# Side-chain replacements in a minibinder against a Streptomycetaceae ATP/GTP-binding protein

Target, an ATP/GTP-binding protein from Streptomycetaceae: MGILPRFDGEKPKKSKTKHKRKVSVEAVARRAVEKLTLPKPVIRTSPDEDDVQVVGVPTWMWVQRSTWVPVTQTAEVPGLTVTATARPHRAVWSMGEGGAVTCTGPGTPYSGKFRPEEQSPDCGYTYRMSSLAEPGRKFAVSVQVGWDVEWHGGGRAGRVPGLVIAAERPIEVDEVQAVVVR

Starting binder: QTLIERIIDYVIEALKPILEKYKDLDDPEAIVRYIPPGEGSPKGTLEVPRSVDISDEDVEETLAIVRKYLGQ

Modelled complex:
């Protein structure tokens, strides 16, 4: 029926005794990982994400730098501290036309030092169709940022695969022509 | 927001001199303006107006710059 109690010196107990640990390093590591609050990525583009992208014009996309930074947390029990660190390592973009673009970093912010016709050196996309046929005349653009988590403590270390944080926003894409008018 | 406001941020240095030359018109749409897509017009249009205030040379240069931006 029940479990018979044991005295000290016979078996380890769930303990009133200080300094005995019943919690594995892996369990404390899980606690440290669960404390991680990973920032939601902020989608940025050129032309500006609040404005219009243009069919045939290279769109530059990037994740705002403040959301692409390592995050660290700790968990502890008496005699053991475990530290978990999460680092972003890739971004998977859906631009609304059915495919995916994988970038290995946050992307390069466009600035006036680049020529306007230039493609992003590391994270870019060129639209083939307008978003006119979509709800609200906008594509649903998303980014999924993959995070590597490593932890260490108590002479042990490990990794936690598969953490993804995502964001989505609507983006308008126009097909555009240029003419002289009187 | 209009495409014109972003053109200033993203257009090559050649358009900046034209914009500066005509800044005293106090009309950012005097050089180039954007007409969004609408009913019966599925494309947006970057219009380059001709006027007595702007030389024909600058109009044609503006059109060439804008078309280069569009990849056209």
């Amino acid at each position: 029926m029940g479990i018979l109690p044991r005295f000290d010196g016979e078996k380890p107990k769930k303990s009133k005794t200080k300094h005995k640990r019943k919690v594995s390093v892996e369990a404390v590591a899980r606690r440290a990982v669960e404390k991680l609050t990973l920032p939601k990525p902020v989608i940025r583009t050129s032309p500006d994400e609040d404005d219009v992208q243009v069919v045939g014009v290279p769109t530059w996309m990037w994740v705002q730098r403040s959301t692409w930074v390592p995050v660290t947390q700790t968990a502890e029990v008496p005699g053991l501290t475990v530290t978990a660190t999460a680092r972003p390592h890739r971004a998977v973009w859906s631009m609304g036309e059915g495919g995916a673009v994988t970038c290995t970093g946050p992307g390069t912010p466009y600035s006036g030092k680049f020529r306007p016709e230039e493609q992003s050196p590391d994270c870019g996309y060129t639209y083939r169709m307008s978003s006119l046929a979509e709800p609200g005349r906008k594509f649903a653009v998303s980014v999924q940022v993959g995070w590597d988590v490593e932890w260490h403590g108590g002479g042990r270390a490990g990794r936690v695969p598969g953490l993804v944080i995502a964001a989505e926003r609507p983006i308008e894409v126009d097909e555009v022509q240029a003419v002289v008018v009187r | 927001q209009t495409l014109i406001e972003r053109i200033i941020d993203y257009v090559i240095e050649a358009l900046k001199p034209i914009l500066e030359k005509y800044k005293d018109l106090d009309d950012p749409e005097a050089i180039v303006r954007y007409i969004p897509p609408g009913e019966g017009s599925p494309k947006g249009t970057l219009e380059v107006p001709r006027s007595v205030d702007i030389s024909d040379e600058d109009v044609e240069e503006t059109l060439a710059i804008v078309r280069k931006y569009l990849g056209q």

All structures and binding outcomes here come from computation, and none was measured.

## L46→E and V66→E

Replacing binder L46 and V66 with glutamate gave a large predicted loss against the starting binder, the initial reference. L46, in strand 2, had lain against target V176 and A178 and made backbone hydrogen bonds with target Q177 and V179. V66, in helix 2, had grazed target A178. The variant could not be placed reliably, plausibly because two charges were poorly suited to this nonpolar patch.

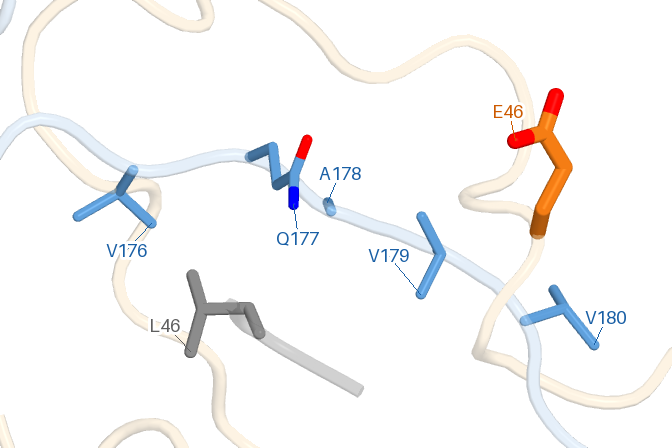
L46→E laid onto the earlier pose beside target V176 to V180, with the old side chain gray, the new one orange and target residues blue. Throughout, dashed lines are the polar contacts of just the one model drawn; the text follows the consensus of the predictions, so the two can differ.

## Y34→F and E47→K

Predicted affinity decreased sharply with this pair. In binder strand 1, F34 lacked the hydroxyl for the tyrosine's hydrogen bond to target D174 and only brushed target V176. K47, in strand 2, still touched target V181. The missing bond was a likely contributor, although the charge reversal may also have mattered.

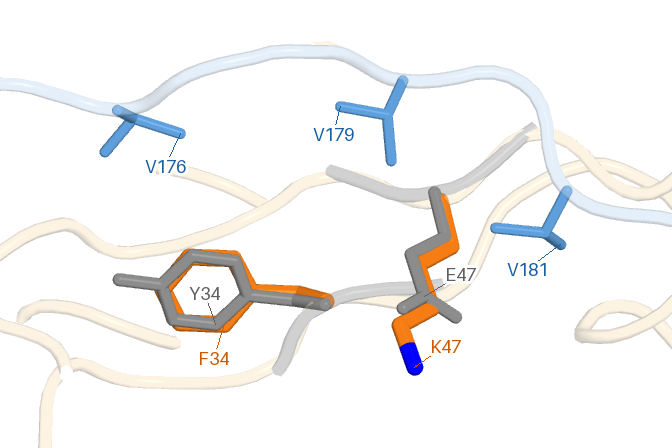
Y34→F and E47→K near target V176, V179 and V181, with the old binder laid onto the new pose.

## E29→K and K68→R

These replacements were predicted to be beneficial, and the design became the reference. Loop position 29 had no stable target contact either way, and R68 in helix 2 dropped the lysine's marginal contact with target E117. Elsewhere, binder L3 reached target P47 and V57, and binder R6 hydrogen-bonded to target Y110, while binder Y34, L46 and Y69 lost contacts. Any benefit seemed indirect.

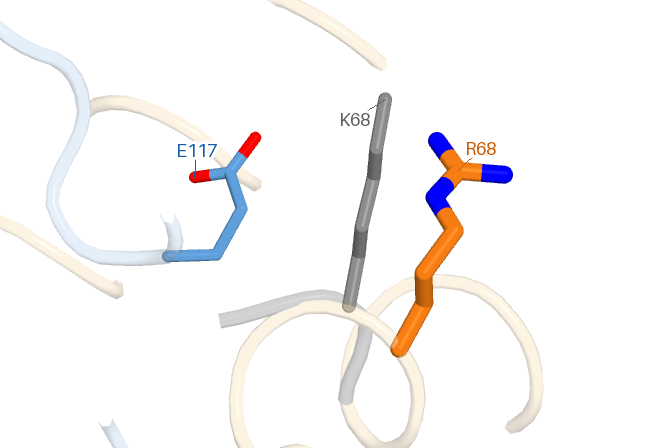
K68→R and target E117.

## D26→G, P49→V, R50→F and E61→A

The four together brought a predicted gain and were carried into the new reference. In binder strand 2, V49 rested against target V181, which proline had only grazed. F50 stayed against target V180 but lost the backbone bond to V181. Positions 26 and 61 made no lasting contact, and binder Y34 recovered its bond to target D174. Valine's preference for strands may have helped, but no replacement was isolated.

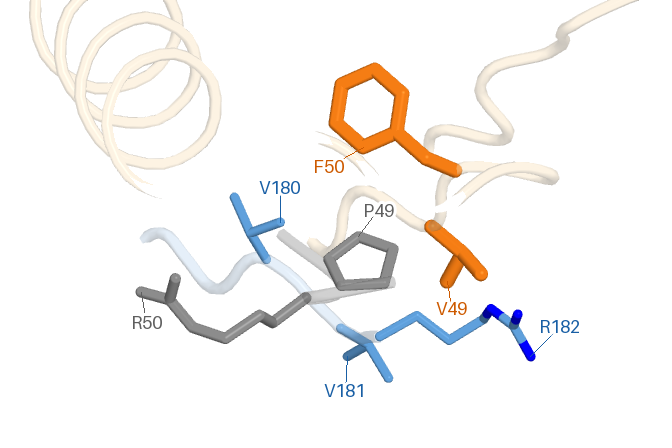
R50→F and P49→V beside target V180, V181 and R182, with the old binder laid onto the new pose.

## I4→H and V48→M

This design was predicted to be neutral, so the reference stayed. In binder helix 1, H4 gave up a faint contact with target V54. M48 preserved the backbone bonds to target V179 and V181 and added contact with V180, suggesting room for a longer nonpolar side chain.

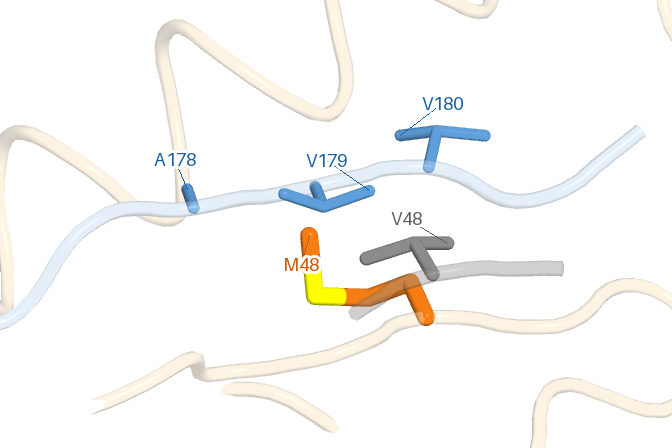
V48→M beside target A178, V179 and V180.

## D27→N and G44→P

A predicted loss followed these replacements. Binder G44, in strand 2, had made backbone bonds with target E175 and Q177. Proline touched target D174, E175 and V176 but, having no amide hydrogen, kept only the Q177 bond, which may have been costly. Loop position 27 formed no stable contact with either side chain.

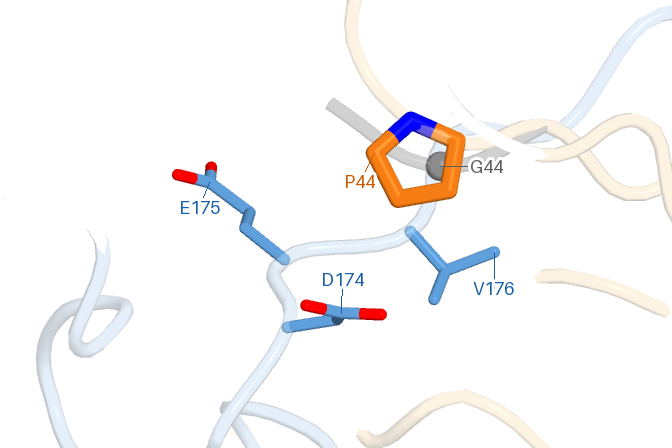
G44→P beside target D174, E175 and V176.

## V49→P and R68→K

Restoring these two starting residues was predicted to be strongly deleterious, and no reliable pose emerged. Binder V49 had leaned on target V181, while R68 now lightly touched target E117. Since the starting binder had tolerated both proline and lysine, their effect probably depended on the intervening replacements.

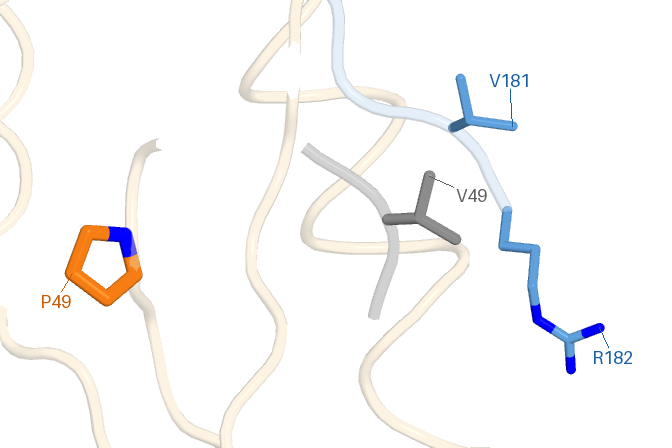
V49→P laid onto the earlier pose near target V181 and R182.

## Q1→K, L46→E, Y69→E and L70→P

Predicted affinity decreased steeply, leaving the binding geometry uncertain. In binder helix 2, Y69 had hydrogen-bonded to target R115 and touched P116 and E117, while L70 had covered target V176. Binder Q1 had only skimmed target P47. Proline could have disrupted the helix, E69 could have repelled target E117, and E46 again put charge into the paired strand.

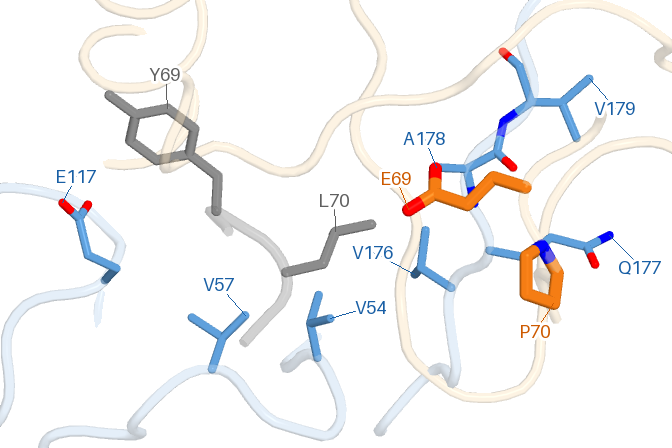
L70→P and Y69→E laid onto the earlier pose, with target residues including E117 and V176 to V179.

## V48→N and Q72→E

This pair was predicted to be deleterious. Binder N48 kept its backbone bonds, added a hydrogen bond to the target V179 backbone and touched V180. At the binder's C-terminus, E72 lost glutamine's bond to the target V176 backbone. Either that loss or a polar group among the target's valines could have been responsible.

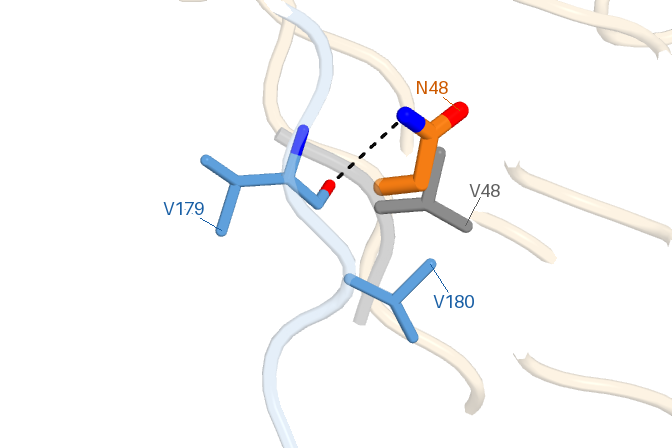
V48→N beside target V179 and V180.

## Y10→A and L46→V

Predicted affinity was essentially unchanged, and neither replacement was kept. In binder helix 1, Y10 had lain against target R115 and P116, whereas alanine scarcely reached P116. V46 retained the backbone bonds to target Q177 and V179. The aromatic ring appeared dispensable, unless valine compensated for it.

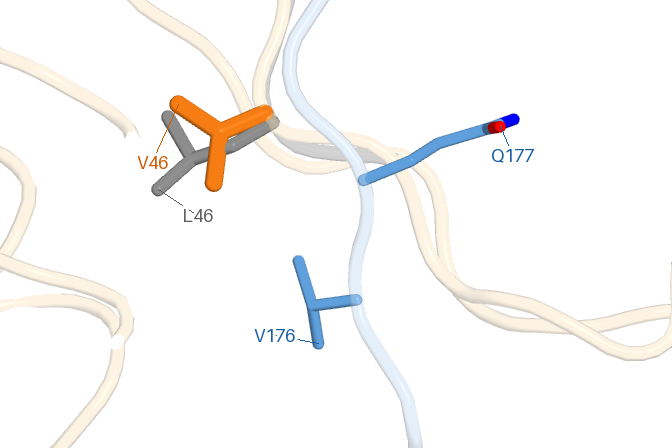
L46→V beside target V176 and Q177.

## P42→W and D53→Y

These two loop replacements produced a large predicted loss, with no dependable pose. Binder P42 had sat at the edge of target L132, and binder D53 had formed a salt bridge with target R182. Tyrosine could not supply that charge, and tryptophan may have altered the loop leading into strand 2.

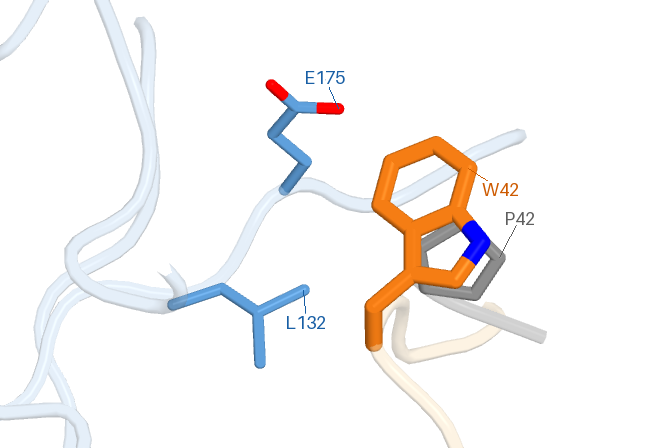
P42→W near target L132 and E175.

## V48→F and V49→M

The predicted effect was neutral, and the reference stood. Binder F48 kept the backbone pairing and touched target V180, while M49 took over valine's contact with target V181. Larger nonpolar side chains seemed acceptable here without offering an advantage.

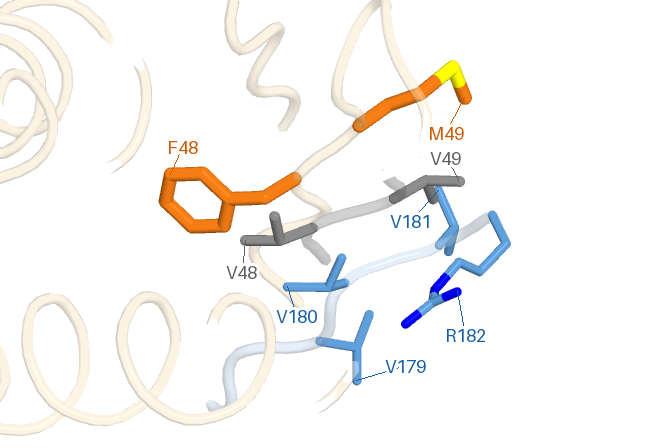
V48→F and V49→M beside target V179 to R182.

## G44→N, E47→I, T62→F and L63→W

This combination was predicted to be highly deleterious. Binder N44 retained the backbone pairing and added hydrogen bonds to target D174 and E175. I47 still touched target V181, and in helix 2, F62 and W63 kept their predecessors' contacts within target A178 to V180. However, binder R6, I7 and Y10 lost contacts with target Y110, P116 and R115, respectively. The added bulk may have shifted helix 1.

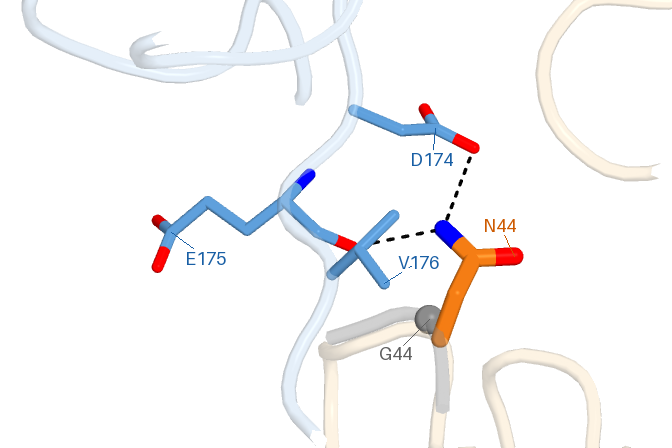
G44→N beside target D174, E175 and V176.

## Q1→N and Y34→K

Predicted affinity decreased. Binder N1 lost only a slight contact with target P47, but K34 lost both the hydrogen bond to target D174 and the contact with V176. As with phenylalanine earlier, the result suggested that tyrosine's ring and hydroxyl worked together here.

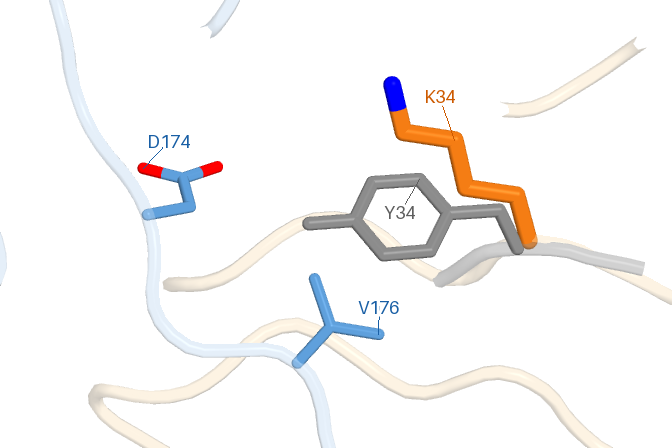
Y34→K near target D174 and V176.

## A14→D and L46→V

A predicted gain made this design the reference. Position 14, in binder helix 1, had no stable target contact before or after, and V46 made the same backbone bonds as leucine. The contacts did not explain the gain. L46→V had been neutral alongside Y10→A, so neither replacement could take sole credit.

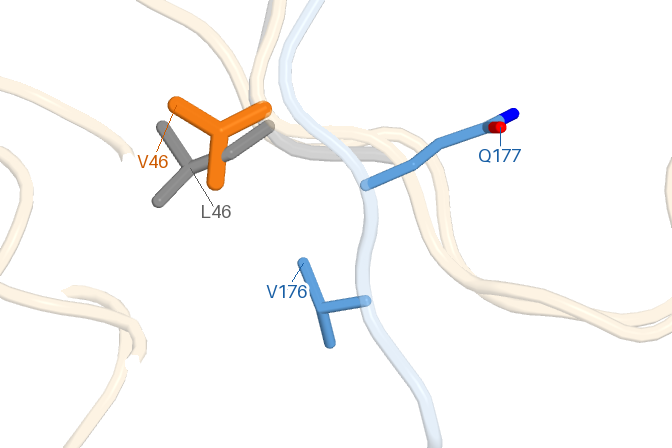
L46→V next to target V176 and Q177.

## P37→M and E47→R

These replacements led to a predicted loss. In a binder loop, M37 extended proline's contact with target D174 to L132 and E172, while R47 stayed against target V181. Binder T2 and L3 lost contacts with target D51 and Q53. Losing proline's rigidity or reversing the charge at 47 may have outweighed the extra contact.

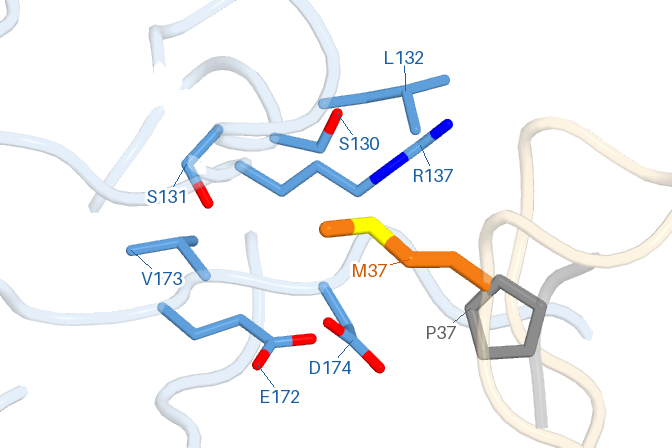
P37→M among target residues including L132, E172 and D174.

## P37→V and V48→D

Predicted affinity decreased greatly. Binder V37 still touched target D174 and D48 kept its backbone bonds, but binder T45 lost its hydrogen bond to target Q177, and binder L3 left target Q53. Aspartate suits strands poorly and may have been unfavorable beside the target's valines, although its effect was not isolated.

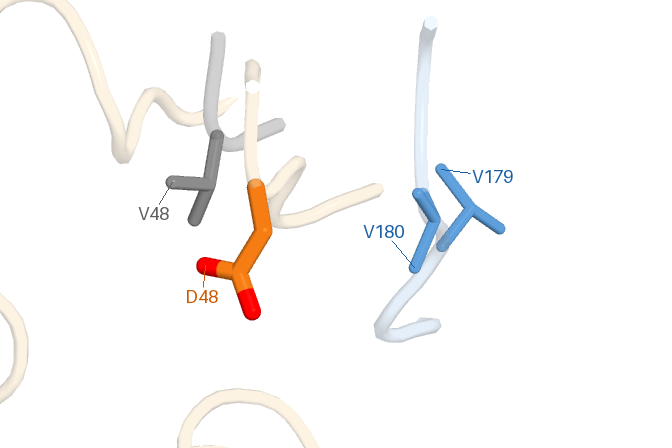
V48→D beside target V179 and V180.

## The final design

The best design carried A14→D, D26→G, E29→K, L46→V, P49→V, R50→F, E61→A and K68→R. It showed a large predicted gain over the start, with a confidently modelled interface.

Final binder: QTLIERIIDYVIEDLKPILEKYKDLGDPKAIVRYIPPGEGSPKGTVEVVFSVDISDEDVEATLAIVRRYLGQ

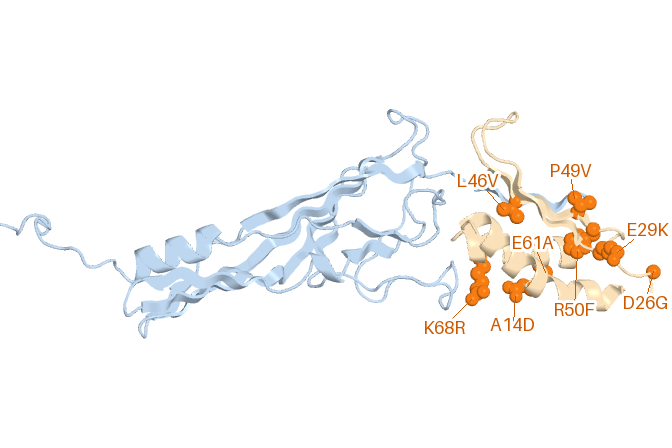
The whole final complex, with the target pale blue, the binder pale orange and side chains that differ from the start as orange spheres.

## What the target wants from a binder

The predictions favored backbone pairing of binder G44, V46 and V48 with target E175, Q177, V179 and V181. Glycine suited position 44, valine or leucine suited 46, and nonpolar residues of several sizes suited 48 and 49. Binder F50, V59, T62, L63, V66 and L70 covered target V176, A178 and V180 with largely nonpolar surface, while binder L3 lay against target P47, V54 and V57.

Polar contacts bordered this core. Binder Y34 bonded to target D174, and binder R6, T45, Y69 and Q72 to target Y110, Q177, R115 and the V176 backbone, respectively. Binder K43, D56 and R68 formed salt bridges with target E175, R182 and E117, in that order, although several of these contacts were never tested.

Because replacements always came in groups, the cautions were inferences. The predictions disfavored acidic residues at binder 46 and 66, asparagine or aspartate at 48, new prolines in strand 2 or helix 2, bulky aromatics at 62 and 63, and replacing Y34, P37, G44 or E47. Extra contacts alone did not reliably increase predicted affinity.